The starting design was a 77-residue minibinder that laid its first helix against a helix and the adjoining loop of its target, a WGR domain-containing protein from Gammaproteobacteria.

Target sequence: MADKLIHEWYLEHCNAAENKNKFYEIMIWERGGKFYIARRYGRIGNNTKAKEIAEFEQFLSAEVKAQELVSAKQFSRKDRYTPVRNIRHNEPNVLTKSAKPQPKKPSKPAAPRKAEVSETDFWSGMVLA

Starting binder sequence: SRELRAILMAQIKVVELRIRNMTAFLNGEPSPEEAEEEEGGGEPRMELSEEVIMETMMGVAFLRRRRAMLMIMYRNA

This is the structural model for those sequences.
Amino acid sequence: MADKLIHEWYLEHCNAAENKNKFYEIMIWERGGKFYIARRYGRIGNNTKAKEIAEFEQFLSAEVKAQELVSAKQFSRKDRYTPVRNIRHNEPNVLTKSAKPQPKKPSKPAAPRKAEVSETDFWSGMVLA
Amino acid sequence: SRELRAILMAQIKVVELRIRNMTAFLNGEPSPEEAEEEEGGGEPRMELSEEVIMETMMGVAFLRRRRAMLMIMYRNA
């Protein structure tokens, strides 16, 4: 049960006039075929422990959530953080499942990819005005 | 291209959330993702310089074009 660190975002907000010197770190970890987001924050130099805040079946879902959290800090009117590190530590198992796999196949190399035809499968919340 | 469409959709979602956060930033509003457990509690308004405003508006315009291109690629995937 070894967790694998996939991606790390680390941001800082430093404002000497307001005595602010803090960091915000978002990580995606892979664990048992799933992905979770760990968050750590506090004053720079503190050994704050990371805390799991969300879990996803798919890497792409975890990545969207992580980017959401990072973007919110990067564009905060309260304390605007600046990116310092953005590191891919390991490659995730992305989109390797078959379409709607009924069974989970632990064998097999990465699930087959398919350059399918059209985009008919998707009608997301794309707001089309 | 099921795999490609999923990747493109994730990229579209990231662009959309950045536009939303940048727009909220320009409007002086907190983003929906701002959590209270950390630096919360401060006043939500920080004054923005003209330079920051212009750069952010240009970034939004760029991201809107990027989103349109990603949508075309998604439709054609």

Along that first helix, binder Ala10, Val14, Leu17 and Asn21 met target Leu60, Val64, Glu68 and Ser71, respectively. Binder Met22 and Phe25 reached the target loop beginning at Phe75, and the backbone of binder Met46 was hydrogen-bonded to that of target Arg77. All structures and effects on binding described here were computed, and none was measured.

The first mutant, F25D, replaced a binder ring that lay against target Phe75, Ser76, Arg77 and Arg80, on a residue that also made a backbone hydrogen bond to Arg77. The swap was predicted to destabilize the complex severely. The binder could no longer be placed reliably, probably because a small, charged aspartate could not supply the ring's broad packing surface, even with arginines nearby.

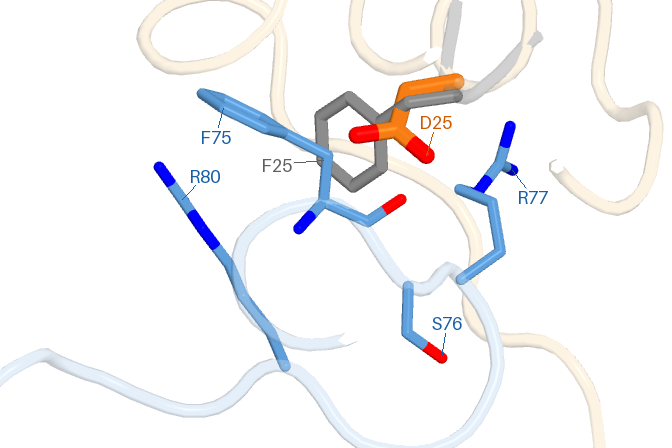
F25D on the earlier pose beside target Phe75, Ser76, Arg77 and Arg80, with the old side chain gray, the new one orange and target residues blue. Only one of the repeated predictions is pictured each time, with dashes for its possible hydrogen bonds; the text goes by what most predictions agree on, which may be fewer bonds.

G28K put lysine at a binder loop glycine that only grazed target Arg77. Predicted binding was reduced, and the docking became uncertain. Glycine takes little room and allows backbone angles that strain other residues, and this loop may have depended on either property.

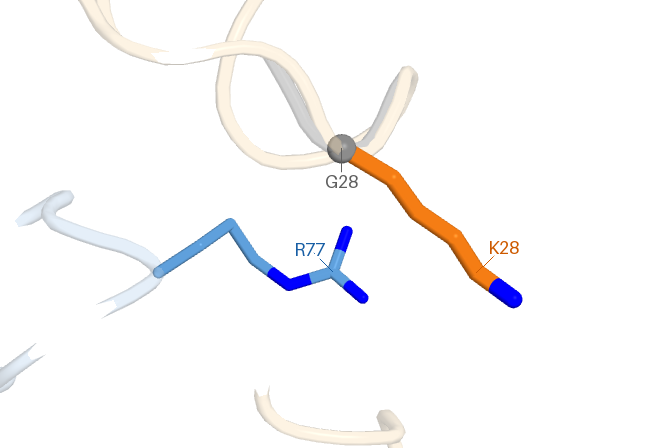
G28K laid onto the earlier pose, near target Arg77.

Binder Ile7, early in the first helix, rested on target Leu95 before the swap I7Y. The change was predicted to be tolerated but brought no gain, so the starting design remained the running best. The binder shifted, leaving the tyrosine in light contact with target Leu60, which suggested that the original contact was dispensable.

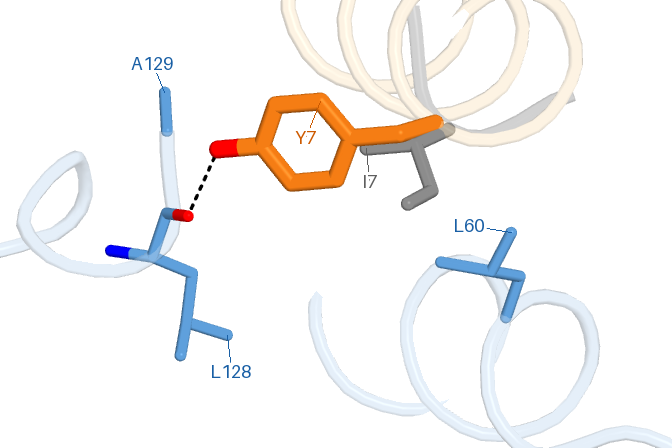
I7Y with the old binder laid onto the new pose, near target Leu60, Leu128 and Ala129.

F25Y added a hydroxyl to the binder ring seated among target Phe75, Ser76, Arg77 and Arg80. This mutant was disfavored by the calculation. In a shifted pose, the tyrosine kept the old contacts and added a hydrogen bond to target Arg80, while binder Glu37 gained a salt bridge to target Lys73. These contacts did not explain the loss, although partly burying a hydroxyl can cost more than its hydrogen bond returns.

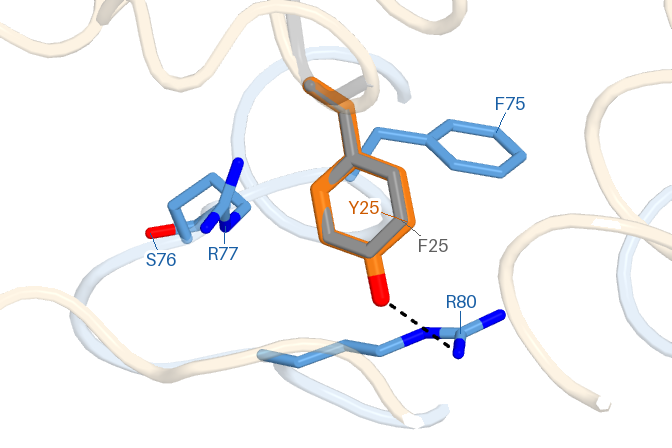
F25Y in the new pose, with target Phe75, Ser76, Arg77 and Arg80.

At the binder's N terminus, S1I replaced a serine that had no lasting contact with the target. It was predicted to weaken binding, and no dependable arrangement of the chains emerged. No lost contact accounted for this, but serine often caps the start of a helix, a job isoleucine does poorly.

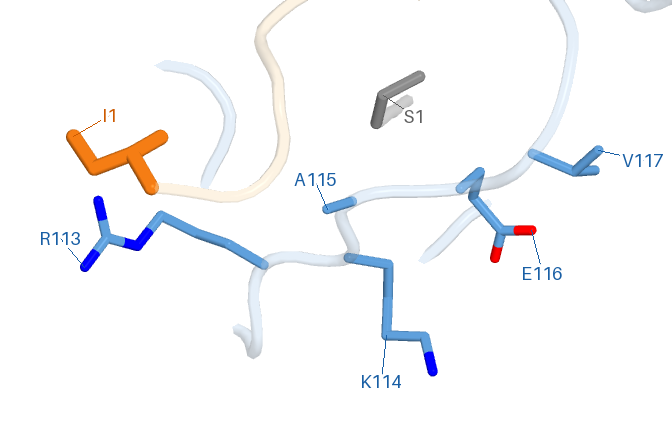
S1I on the earlier pose, with target Arg113 through Val117.

L26W enlarged a residue late in the binder's first helix that just brushed target Arg77. Predicted binding was greatly reduced. The mutant had no well-defined placement, perhaps because the bulky indole disturbed the way neighboring binder Phe25 met the target loop.

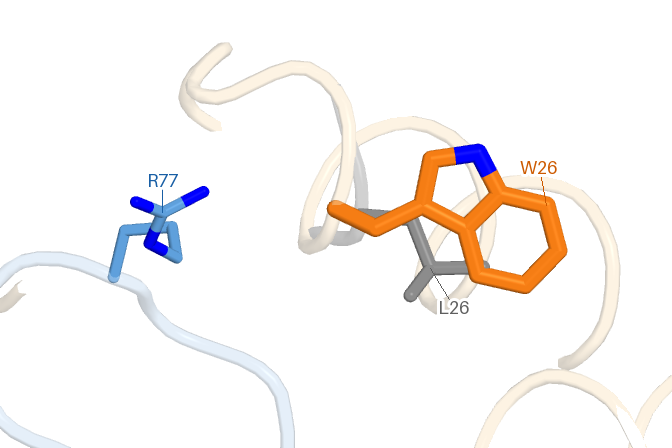
L26W on the earlier pose, beside target Arg77.

R20I removed a charge from the binder's first helix, where Arg20 had no consistent partner on the target. Predicted binding was essentially unchanged, and the swap was not kept. The isoleucine found no partner either. A shift brought binder Val14 against target Trp123 and binder Arg18 against target Phe75, evidently without net benefit.

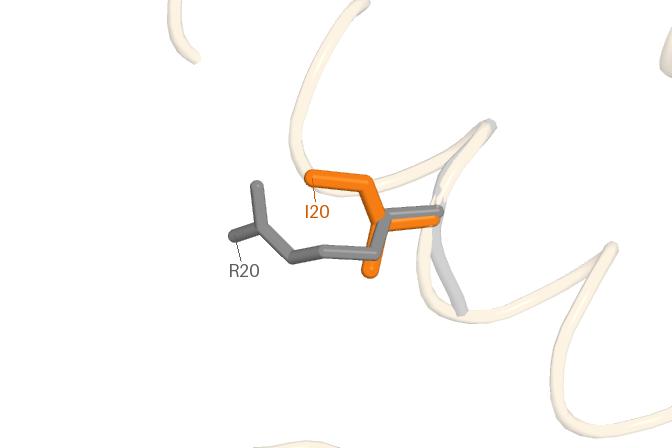
R20I in the new pose, with no target residue close enough to draw.

I7E placed an acid where the binder's isoleucine had leaned on target Leu95. The calculation disfavored it. The pose moved so that the glutamate skimmed target Leu60 and binder Leu63 met target Met126. Since tyrosine had been tolerated here, the charge was a likelier cause than the loss of isoleucine's particular shape.

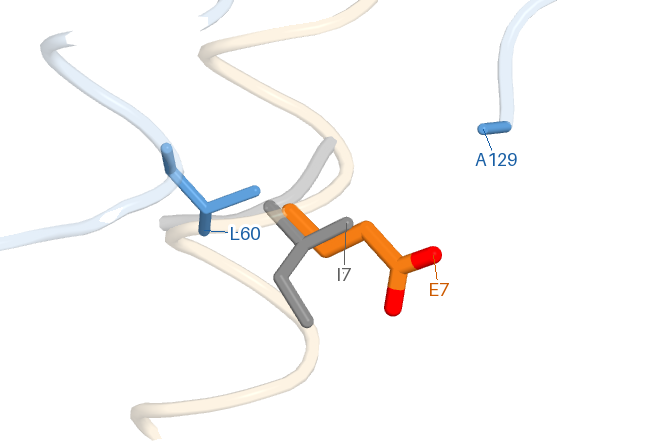
I7E in the new pose, near target Leu60 and Ala129.

In the binder's second helix, E37Q neutralized a glutamate that made no persistent target contact. The mutant was predicted to be tolerated, about level with the running best, and was not carried forward. Although the pose shifted, the glutamine also stayed unengaged, so the charge seemed to matter little in this design.

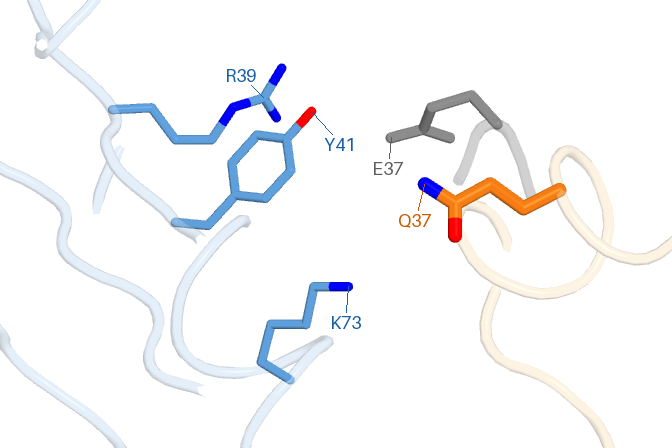
E37Q with target Arg39, Tyr41 and Lys73.

M22F exchanged the binder's first-helix methionine, which lay against target Phe75, for an aromatic ring. It was predicted to be highly damaging, and the binding geometry was left unresolved. Pairing aromatic rings can look attractive, but the flexible methionine probably fitted a space that a rigid ring could not.

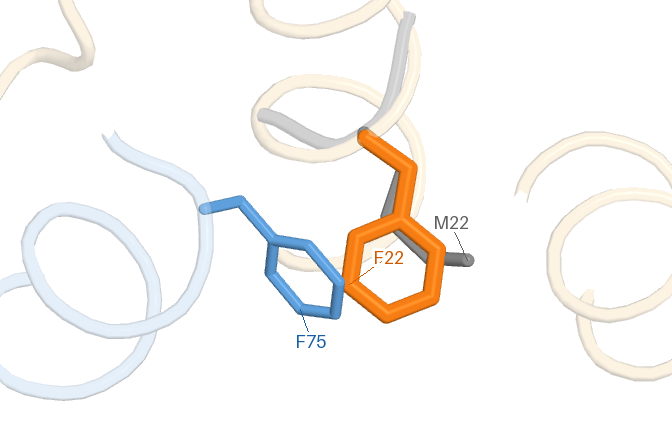
M22F on the earlier pose, next to target Phe75.

Binder Leu17, midway along the first helix, sat against target Glu68, and L17R gave that position a positive charge. The swap was predicted to destabilize the complex. With no trustworthy pose, there was no evidence of a salt bridge. Leucine's compact nonpolar surface may have suited this spot better than a long side chain that is costly to remove from water.

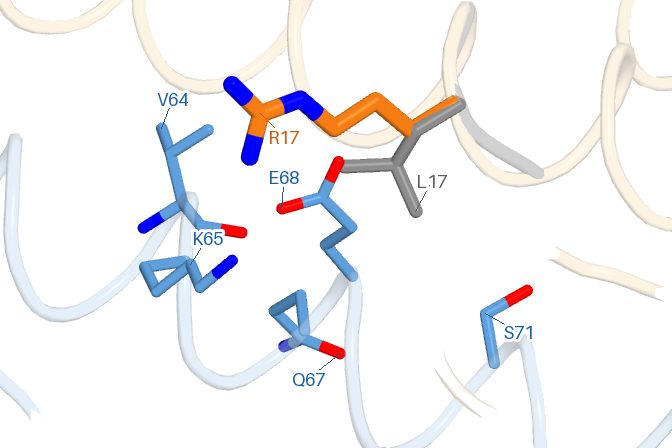
L17R on the earlier pose, with target Val64, Lys65, Gln67, Glu68 and Ser71.

A10Q lengthened the small first-helix residue through which the binder touched target Leu60. This mutant was strongly disfavored by the calculation and could not be docked with confidence. Alanine lets helices approach closely, and a longer side chain plausibly interfered with that approach.

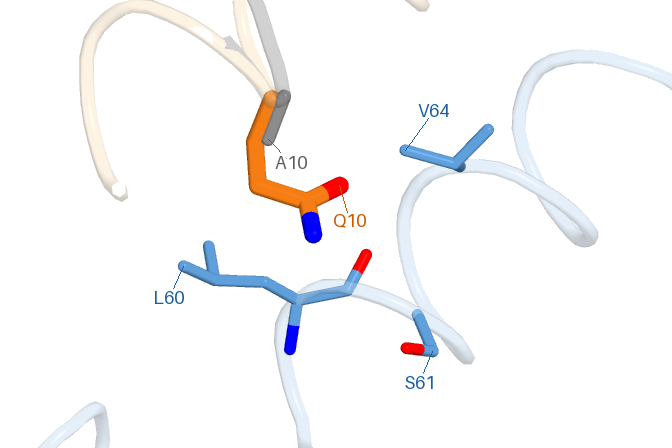
A10Q on the earlier pose, facing target Leu60, Ser61 and Val64.

R67P introduced proline into the binder's third helix, at an arginine with no stable hold on the target. Predicted binding was reduced, and the binder's position became unclear. Proline lacks the amide hydrogen that a helix needs, so the harm probably came through the binder's own fold.

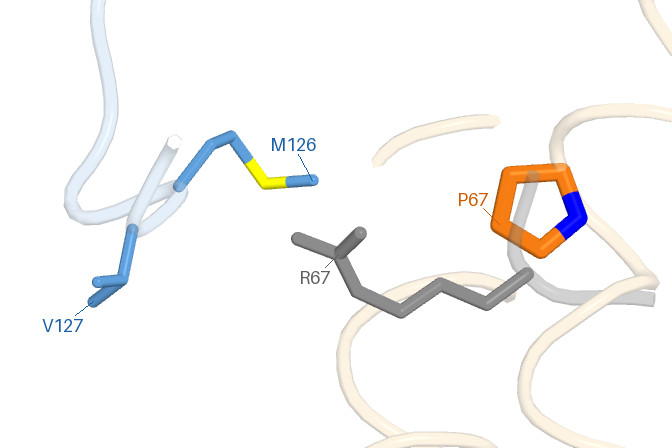
R67P on the earlier pose, near target Met126 and Val127.

G28L put a nonpolar side chain on the binder loop glycine at the fringe of target Arg77. It was predicted to weaken binding sharply, and it yielded no convincing pose. That both lysine and leucine fared poorly pointed to a need for glycine's size or backbone freedom more than to a problem of charge.

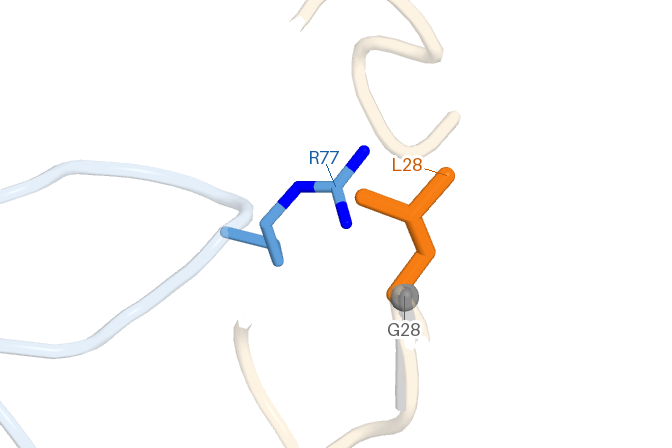
G28L on the earlier pose, beside target Arg77.

A77Q changed the binder's C-terminal alanine, which had no regular contact with the target. The swap was predicted to be advantageous, and this mutant became the running best. The pose shifted, but the glutamine made no lasting contact either, leaving the gain unexplained.

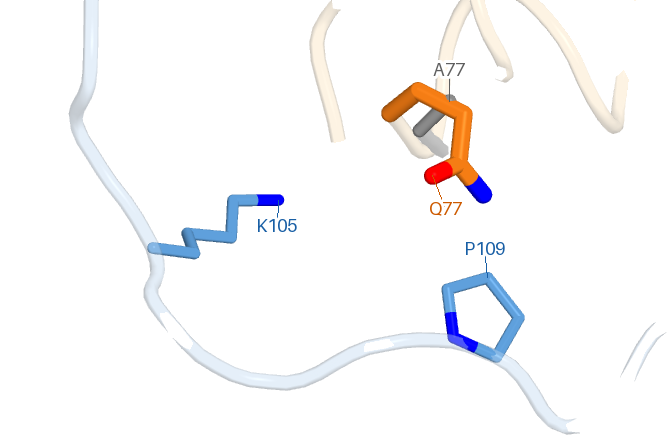
A77Q in the new pose, with target Lys105 and Pro109.

On the A77Q background, E34I replaced a glutamate in the binder's second helix that hydrogen-bonded to target Ser76 and lay against both it and Lys78. It was predicted to be damaging. In an altered pose, the isoleucine still touched target Ser76 but lost the hydrogen bond and the Lys78 contact. This polar stretch of loop apparently preferred a partner able to accept a hydrogen bond.

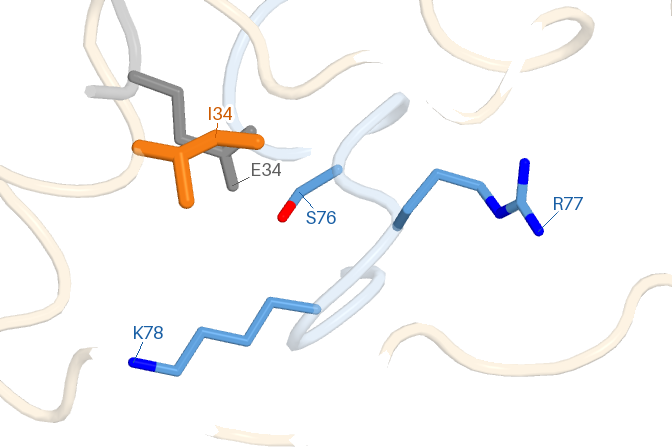
E34I in the new pose, alongside target Ser76, Arg77 and Lys78.

R18W, also made on the A77Q design, replaced an arginine in the binder's first helix that hydrogen-bonded to target Gln67. Predicted binding was greatly improved, making R18W/A77Q the running best. The tryptophan retained a hydrogen bond to target Gln67 and settled against Val70, Ser71, Gln74, Phe75 and Met126. As the pose adjusted, binder Arg20 and Glu37 formed salt bridges with target Glu68 and Lys73, respectively, and binder Thr56 met target Phe75. The indole likely suited this partly nonpolar patch because it combines a broad, flat face with a hydrogen-bond donor.

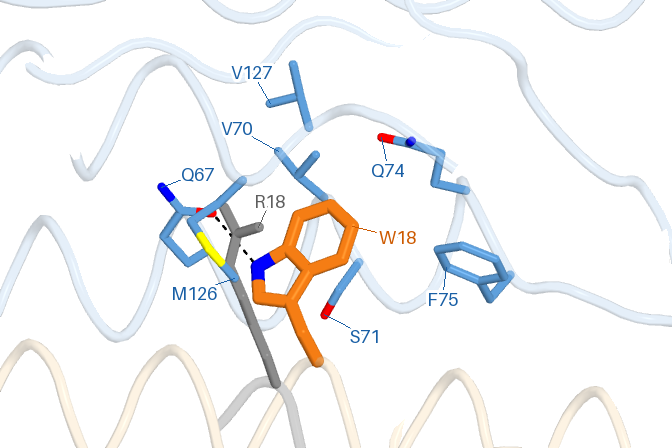
R18W among target Gln67, Val70, Ser71, Gln74, Phe75 and Met126.

A10Y was made on R18W/A77Q, where the binder's alanine still rested on target Leu60. The calculation disfavored the swap. The tyrosine reached target Leu60, Glu63 and Val64, and binder Met46 gained packing against target Arg77, but binder Val14 lost its contact with target Val64. As with glutamine, extra bulk here seemed to compromise the close fit of the helices.

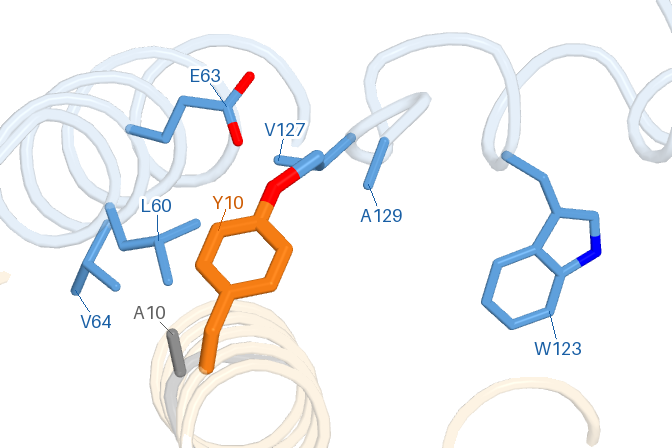
A10Y with target Leu60, Glu63, Val64 and Trp123.

F25D was then made on R18W/A77Q, in which binder Phe25 retained its contacts with target Phe75, Ser76, Arg77 and Arg80. It was predicted to destabilize the complex heavily, and no reliable pose remained. Binder Trp18 apparently could not compensate for losing the ring at the target loop.

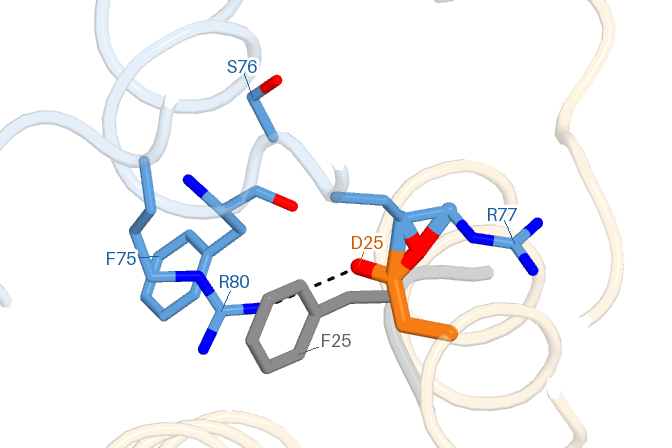
F25D beside target Phe75, Ser76, Arg77 and Arg80.

The best design overall was R18W/A77Q, with a confidently modelled interface and predicted binding much improved over the start.

Final binder sequence: SRELRAILMAQIKVVELWIRNMTAFLNGEPSPEEAEEEEGGGEPRMELSEEVIMETMMGVAFLRRRRAMLMIMYRNQ

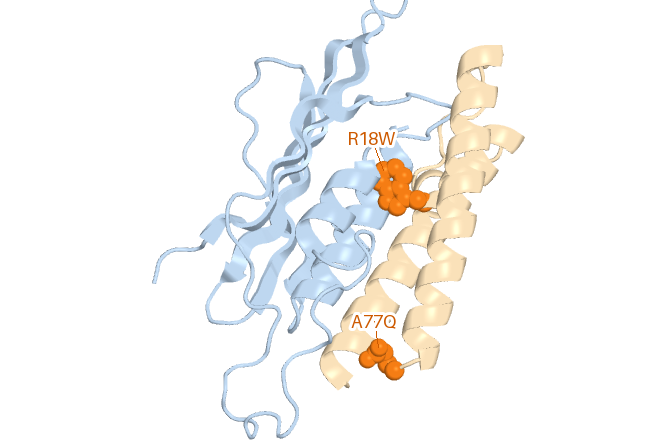
The whole final complex, with the target pale blue, the binder pale orange and the side chains changed by R18W/A77Q as orange spheres.

Against this target, the predictions favored a binder helix with two aromatic anchors: tryptophan at position 18, for the target patch around Gln67, Val70, Phe75 and Met126, and phenylalanine at position 25, for the target loop from Phe75 to Arg80. Around these, they preferred a small alanine at binder position 10, a nonpolar leucine at 17, a flexible methionine at 22 and a hydrogen-bonding glutamate at 34. In the final model, binder Asn21 also hydrogen-bonded to target Ser71, binder Met46 paired its backbone with target Arg77, and binder Arg20 and Glu37 made salt bridges, though these last two had been replaceable in the starting design. Glutamine at binder position 77 was favored for no evident structural reason.

The calculations argued against aspartate or even tyrosine at binder position 25, added bulk at 10, 22 and 26, and a charge at 7 or 17. They also favored leaving the binder's likely structural supports intact, with Ser1 and Gly28 kept and no proline at position 67 in the third helix.